The target was a thioredoxin family protein from Chloroflexota, possibly a single domain of it. The site in question was a stretch of loops in the second half of its chain, and the binder was a nanobody.

Target sequence: MEVKLILAERCGHHDEARSLIQEAFGDVGITDVEVQEKVVRTEEDALEAKCLGSPTIRVDGFDVEYQEREPDETSAGCRYFNTPAGWKPLPEKGMLVRALQRAKERAAAQ

Starting nanobody: QVQLQESGGGLVQAGGSLRLSCAASGNAIRRLSIGWYRQAPGKEREFVAAITVFGDTNYADSVKGRFTISRDNAKNTVYLQMNSLKPEDTAVYYCASITHDYWGQGTQVTVSS

A model of the two together, with the target as the first chain:
Amino acid sequence: MEVKLILAERCGHHDEARSLIQEAFGDVGITDVEVQEKVVRTEEDALEAKCLGSPTIRVDGFDVEYQEREPDETSAGCRYFNTPAGWKPLPEKGMLVRALQRAKERAAAQ
Amino acid sequence: QVQLQESGGGLVQAGGSLRLSCAASGNAIRRLSIGWYRQAPGKEREFVAAITVFGDTNYADSVKGRFTISRDNAKNTVYLQMNSLKPEDTAVYYCASITHDYWGQGTQVTVSS
């Protein structure tokens, strides 16, 4: 299982995103995964990192919001998520938990 | 570089309807998740509605059930259908990419009582 956190230098919520991932690890019982962090500054950096705006969280390459539906456009801008509580600058923890559980299921099926 | 342009604003009586359009240069709407925002005089800009590239939607509580956001990628346009308009909906309406990298210049909506 690979977990990436992609952040834009010009955007906030970096520490909140880090904390949210650790909470989701706790909820799923993950203890041995290191989060791979990348900070992007430019649109070229965002293209290379597949950043969809900050924060972008990918589990085994899949974005936690869009899953298998990969957007064409990348961005080094500040991202909002479509959550049950509304349009928020961070994903709901439930998005992360579901993505991590799907990754555990993929690993168990191999 | 993408440029966004709003249209469809105007003067309408309370209870009426308007449809706003947001178009992008370079046929770019199909690649963008788009939000609508509004700013009344002397107030902060506020979120109204958004639609992702995949058609997922979200609405501010104040407009739920009255406003509908939709996209037509073949026409390079995102729409905001505004029904049951109230005087408190009076504002300049902006479309923007959801990363806020691209903004339109705004279109005035005025709802008379």

All structures and binding effects here were predicted by computer, and none was measured. Nanobody positions were numbered straight along the chain, without an antibody numbering scheme. A script chose the changes and made each mutant from the running best, initially the starting nanobody, which the model could not place reliably on the target.

The first mutant carried A to I at position 50, D to E at position 56 and N to I at position 58, all in CDR2. Introduced into the running best, these produced a predicted loss in binding. Neither parent nor mutant had a reliable placement, so contacts could not explain the loss, and the changes were dropped.

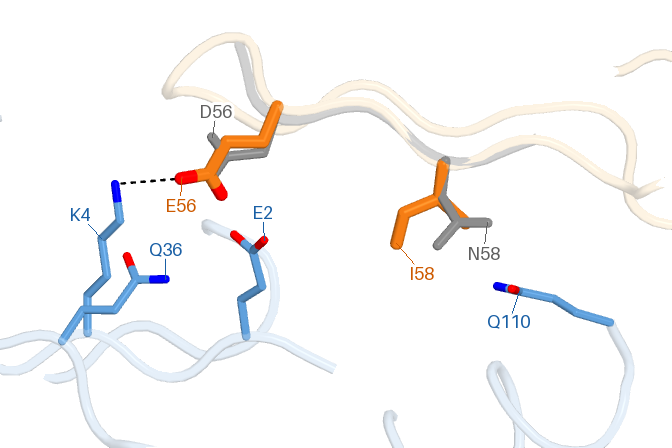
N to I at 58 and D to E at 56, with the old binder overlaid on the new pose, showing old side chains in gray, new ones in orange and target E2, K4, Q36 and Q110 in blue. The close-ups each come from a single predicted structure, whose polar contacts are dashed; the discussion ignores those that don't recur across predictions.

Next came I to R at position 98, T to N at position 99 and H to R at position 100, in CDR3. Predicted affinity improved, and this became the running best. A defined interface appeared, in which the binder's R98 formed a salt bridge with target E65, hydrogen bonded to Y66 and the backbone of Y80, and lay against Y80 and W87, though near the like charge of R79. The binder's N99 hydrogen bonded to target S75 and touched C78, while its R100 rested on target Y80. Arginine's long stem and charged tip plausibly suited this mix of aromatic and acidic residues, but the three changes shared the credit.

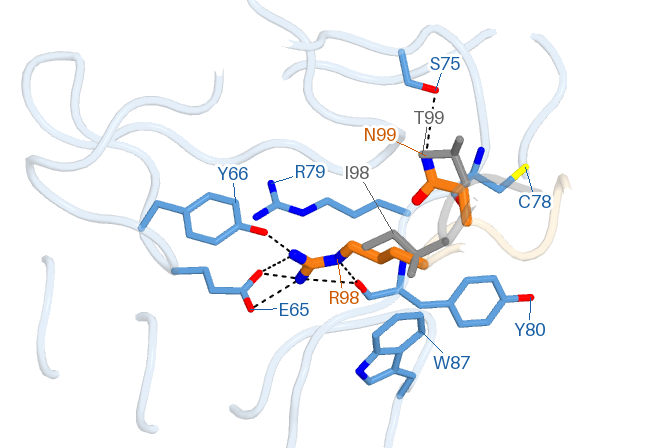
I to R at 98 and T to N at 99, with target E65, Y66, S75, C78, R79, Y80 and W87.

Given D to N at position 56 in CDR2, the model expected greatly diminished binding. The aspartate had formed a salt bridge with target R69, and the mutant had no dependable pose. Asparagine is about the same size but neutral, so the missing charge was the likely cause.

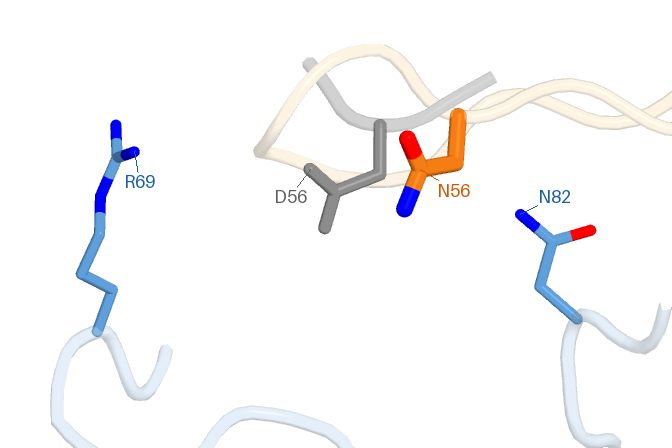
D to N at 56, with target R69 and N82.

For V to P at position 53 and T to I at position 57 in CDR2, with S to R at position 97 in CDR3, the prediction was favorable, and all three were carried forward. The binder's S97 had only grazed target W87, whereas R97 formed a salt bridge with target E73. Proline brushed target Y66 as valine had, and isoleucine lost threonine's faint touch on target N82. Elsewhere, the binder's R31 left target E73 to pair with D72, and its framework Y37 met the ring and backbone of target W87. The new charge pairs offered a plausible explanation, although no change was tested alone.

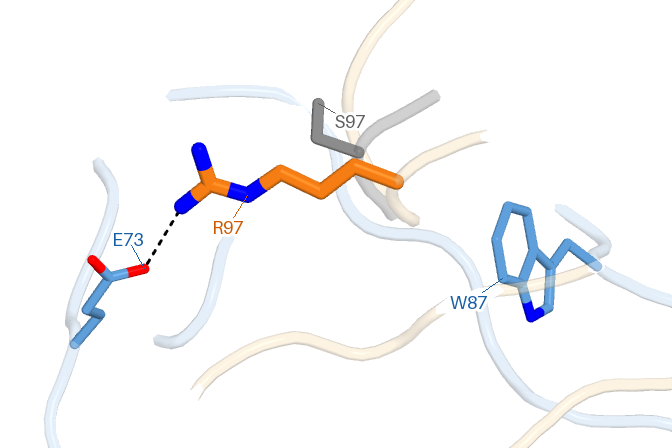
S to R at 97, with target E73 and W87.

Computationally, the mutant carrying N to R at position 27 in CDR1, P to A at position 53 and N to L at position 99 bound far less well than the running best. Its placement was uncertain. Positions 27 and 53 had been peripheral, but the binder's N99 now lay against target R79 and hydrogen bonded to the backbone of Y80. Leucine's side chain cannot hydrogen bond, which may have contributed.

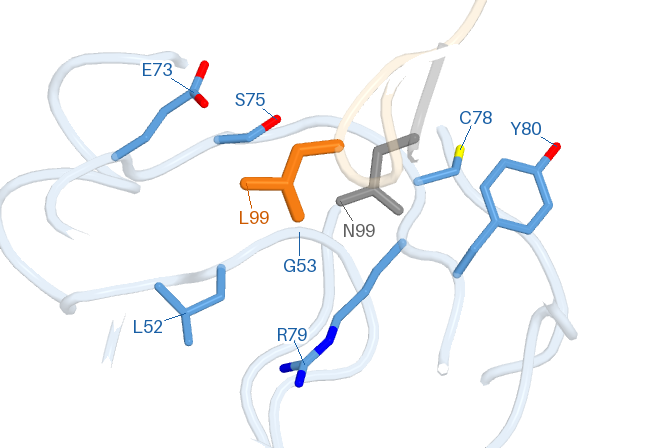
N to L at 99, with target L52, S75, C78, R79 and Y80.

Introduced together, S to R at position 33 in CDR1, T to D at position 52 and F to Y at position 54 in CDR2 produced a large predicted loss, with no settled pose. The binder's S33 had skimmed target Y66 and W87, its T52 had leaned on Y66, and its F54 had nestled against Y66, R69, E70 and P71. Added bulk and charge may have disturbed this snug patch.

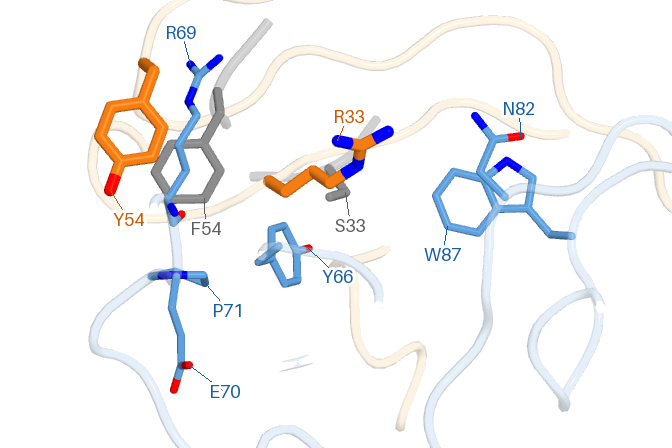
F to Y at 54 and S to R at 33, with target Y66, R69, E70, P71 and W87.

Another mutant combined S to G at position 33, T to V at position 52 and R to F at position 98. Predicted affinity worsened sharply, and no reliable complex emerged. Phenylalanine could in principle rest against target Y80 and W87, but could not replace arginine's salt bridge or hydrogen bonds. That made it the likeliest culprit, though the other changes could not be cleared.

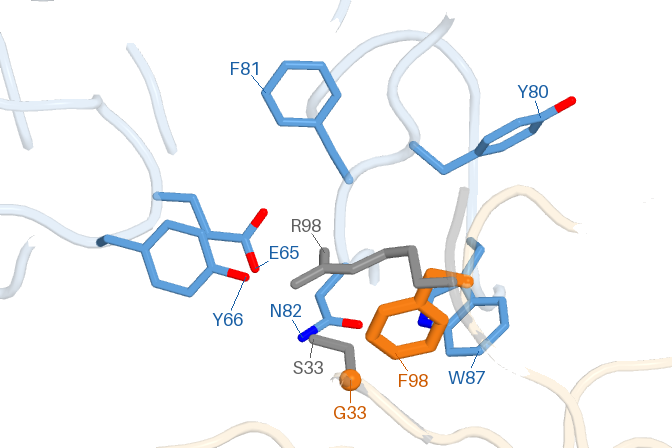
R to F at 98 and S to G at 33, overlaid on the earlier pose, with target E65, Y66, Y80 and W87.

Given N to T at position 58, the model expected greatly improved binding, and this became the running best. Asparagine had hydrogen bonded to the backbone of target T83, whereas threonine fitted against N82, T83 and P84. The binder's F47 also gained contact with target P84, its A96 replaced its A50 against target W87, and its R98 gained a hydrogen bond to target N82. A compact, branched side chain apparently seated this loop better, which outweighed the lost hydrogen bond.

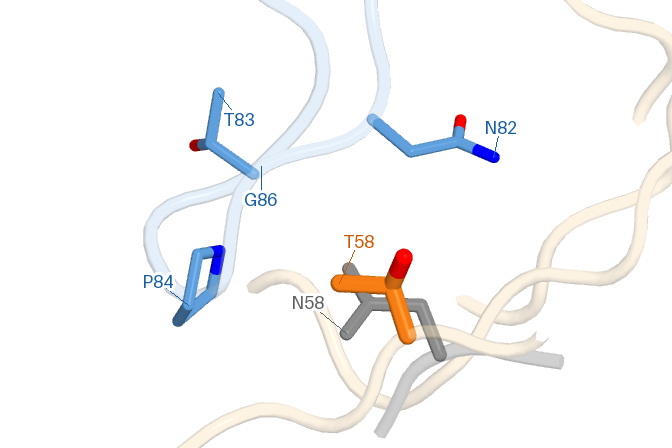
N to T at 58, with target N82, T83, P84 and G86.

For I to R at position 34 in CDR1, the prediction was strongly unfavorable. Isoleucine had scarcely reached target W87, so lost contacts hardly explained why the pose became uncertain. This position usually points into a nanobody's core, where a charge could disrupt the fold.

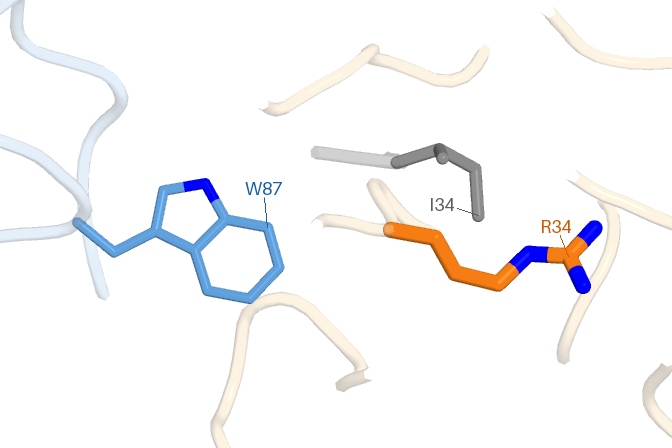
I to R at 34, with target W87.

Computationally, the mutant carrying I to T at position 57, R to S at position 97 and N to T at position 99 bound less well than the running best. Position 57 made no lasting contact either way. The salt bridge from 97 to target E73 disappeared, as did the contacts from 99 to target R79 and Y80 and the pairing of the binder's R31 with target D72. New contacts from the binder's R100 to target Y80 and W87 apparently did not compensate.

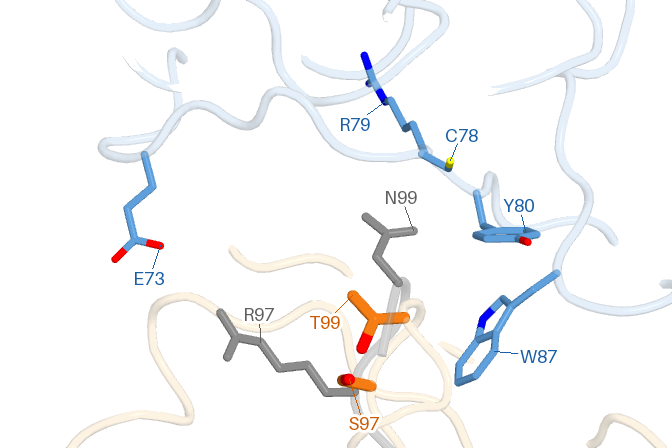
N to T at 99 and R to S at 97, with target E73, R79, Y80 and W87.

Introduced into the running best, R to Q at position 31 in CDR1, T to R at position 52 and F to Y at position 54 produced a large predicted loss. The model could not place this mutant with confidence. Glutamine lacked the charge to pair with target D72, and arginine may have crowded target Y66. Tyrosine at 54 had now appeared in two poor predictions, but never alone.

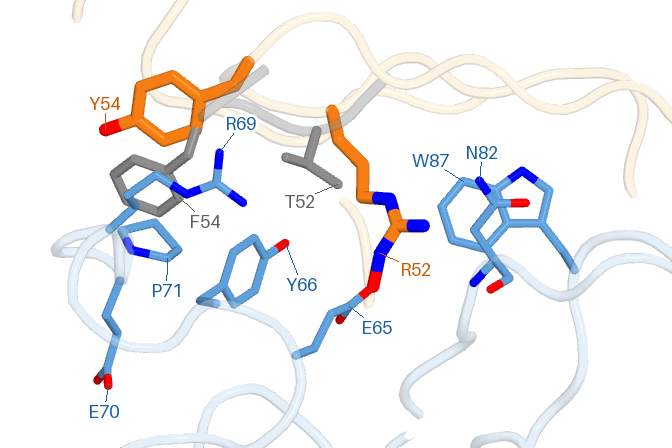
T to R at 52 and F to Y at 54, with target E65, Y66, R69, E70 and P71.

Position 56 was then changed from D to T. Predicted affinity fell steeply, leaving no dependable pose. Like asparagine, threonine is polar but neutral, which strengthened the inference that target R69 needed a negative partner.

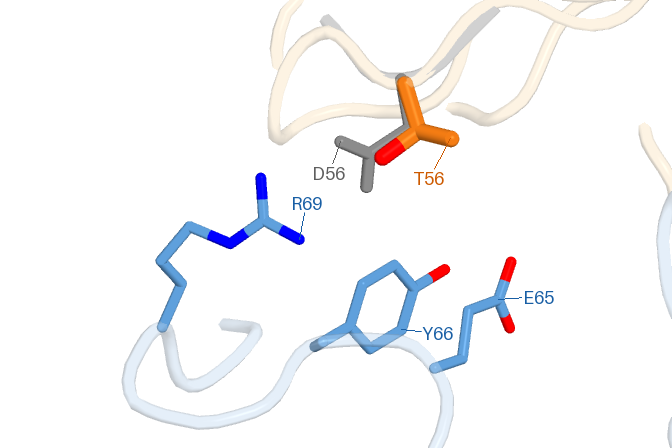
D to T at 56, overlaid on the earlier pose, with target E65, Y66 and R69.

Given R to K at position 98, the model expected much weaker binding. Lysine kept the salt bridge to target E65, the backbone hydrogen bond to Y80 and contact with Y80 and W87, but lost the hydrogen bonds to Y66 and N82. The binder's T58 also slipped away from target N82 and P84. Charge alone seemed insufficient, as arginine's broad guanidinium group can serve more partners than lysine's amine.

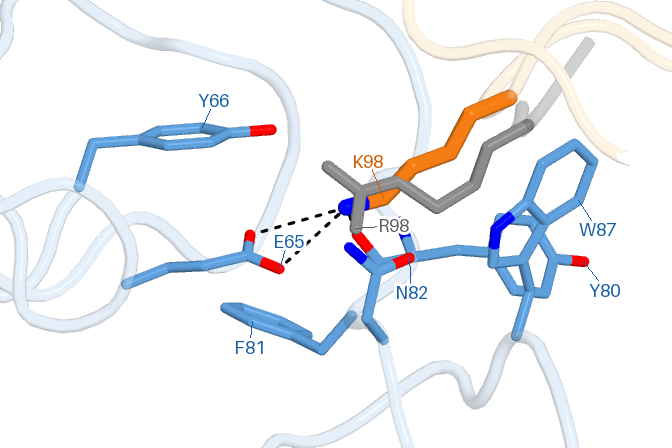
R to K at 98, with target E65, Y66, Y80, F81, N82 and W87.

For S to P at position 33, F to L at position 54 and Y to P at position 59 in CDR2, the prediction was strongly unfavorable, with no trustworthy placement. Leucine offered less surface than phenylalanine to target Y66, R69, E70 and P71. Positions 33 and 59 had only brushed target Y66 and P84, respectively, but prolines there may have distorted the binder's backbone.

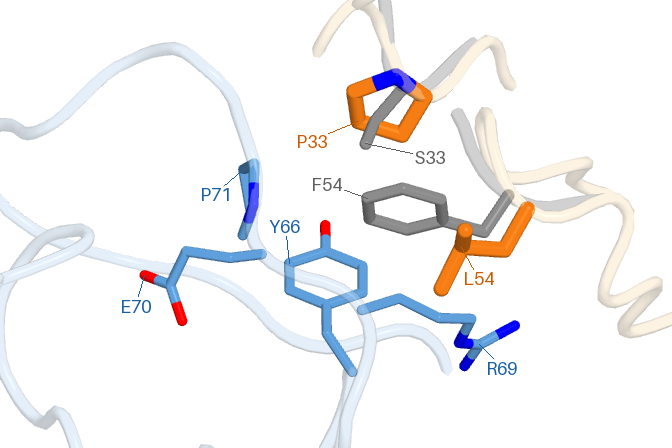
F to L at 54 and S to P at 33, overlaid on the earlier pose, with target Y66, R69, E70 and P71.

Computationally, the mutant carrying R to E at position 98 bound far less well than the running best. No clear pose remained. Although glutamate removed a positive charge near target R79, it would probably repel target E65 and could not donate arginine's hydrogen bonds.

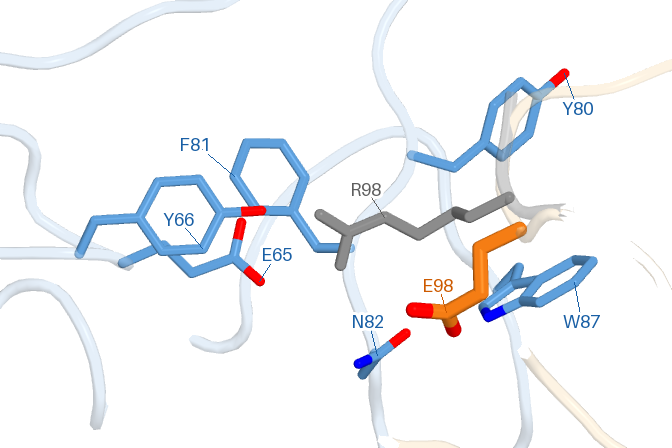
R to E at 98, overlaid on the earlier pose, with target E65, Y66, Y80, N82 and W87.

Introduced alone, T to Q at position 58 produced a large predicted loss. Threonine's fit against target N82, T83 and P84 shrank to a glancing touch on N82. The binder's F47 shifted from target P84 and A85 to N82 and W87, and its Y37 lost the hydrogen bond to the backbone of target W87. Glutamine was probably too long to let this loop sit closely.

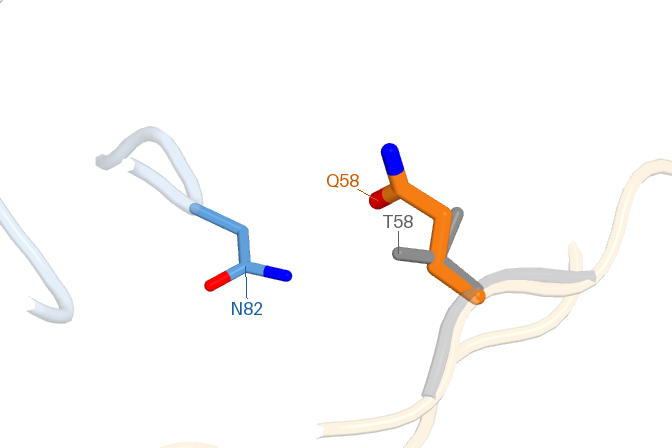
T to Q at 58, with the old binder overlaid on the new pose and target N82 drawn.

A further mutant combined I to L at position 34, Y to L at position 59 and A to W at position 96 in CDR3. Predicted affinity worsened greatly, and the placement became unreliable. Positions 34 and 59 had made only marginal contacts, but the binder's A96 had sat directly against target W87, where a second tryptophan may have had no room.

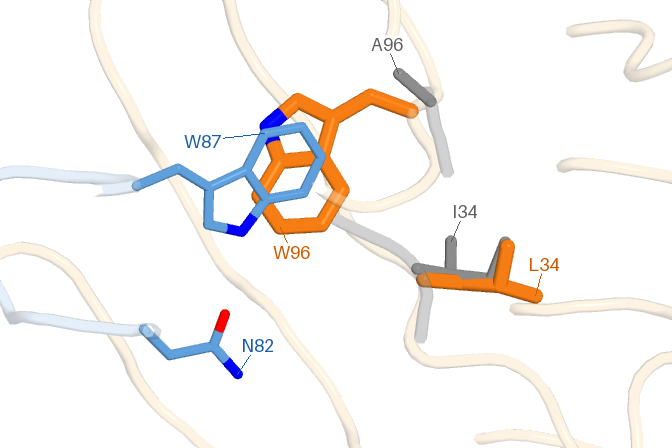
A to W at 96 and I to L at 34, overlaid on the earlier pose, with target N82 and W87.

Given R to S at position 97, R to S at position 98 and N to T at position 99, the model expected greatly diminished binding. It found no convincing pose. Serines could not form the salt bridges to target E73 and E65. The same changes at 97 and 99 had appeared earlier in a milder loss, again suggesting a central role for the binder's R98.

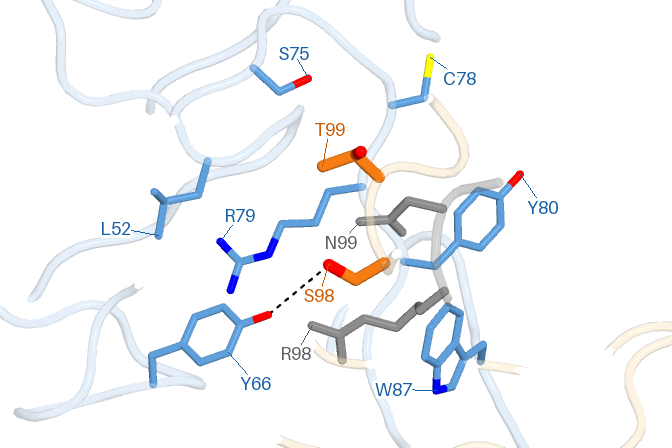
R to S at 98 and N to T at 99, with target Y66, C78, R79, Y80 and W87.

The overall best was the mutant that introduced T58. It also carried P53, I57, R97, R98, N99 and R100, had a confidently modelled interface, and was predicted to bind far better than the starting nanobody.

Final nanobody: QVQLQESGGGLVQAGGSLRLSCAASGNAIRRLSIGWYRQAPGKEREFVAAITPFGDITYADSVKGRFTISRDNAKNTVYLQMNSLKPEDTAVYYCARRNRDYWGQGTQVTVSS

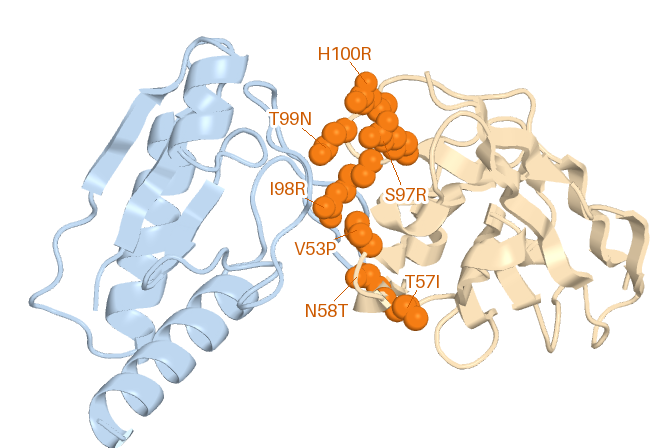
The whole final complex, with the target in pale blue, the binder in pale orange and side chains that differ from the start as orange spheres.

For this target, the predictions favored a binder with arginine at 98 to link target E65, Y66, Y80, N82 and W87, aspartate at 56 to pair with target R69, and compact threonine at 58 against target N82, T83 and P84. Single changes supported each of these. With less direct evidence, they favored arginines at 31 and 97 facing target D72 and E73, asparagine at 99 for the backbone of target Y80, and threonine at 52 with phenylalanine at 54 around target Y66. The binder's small A96 and framework Y37 and W103 surrounded target W87, while its F47 covered target P84, A85 and G86. The predictions argued against replacing arginine at 98, even with lysine, neutralizing 56, lengthening 58 or putting a charge at 34, and more tentatively against bulk at 33, 52 or 96.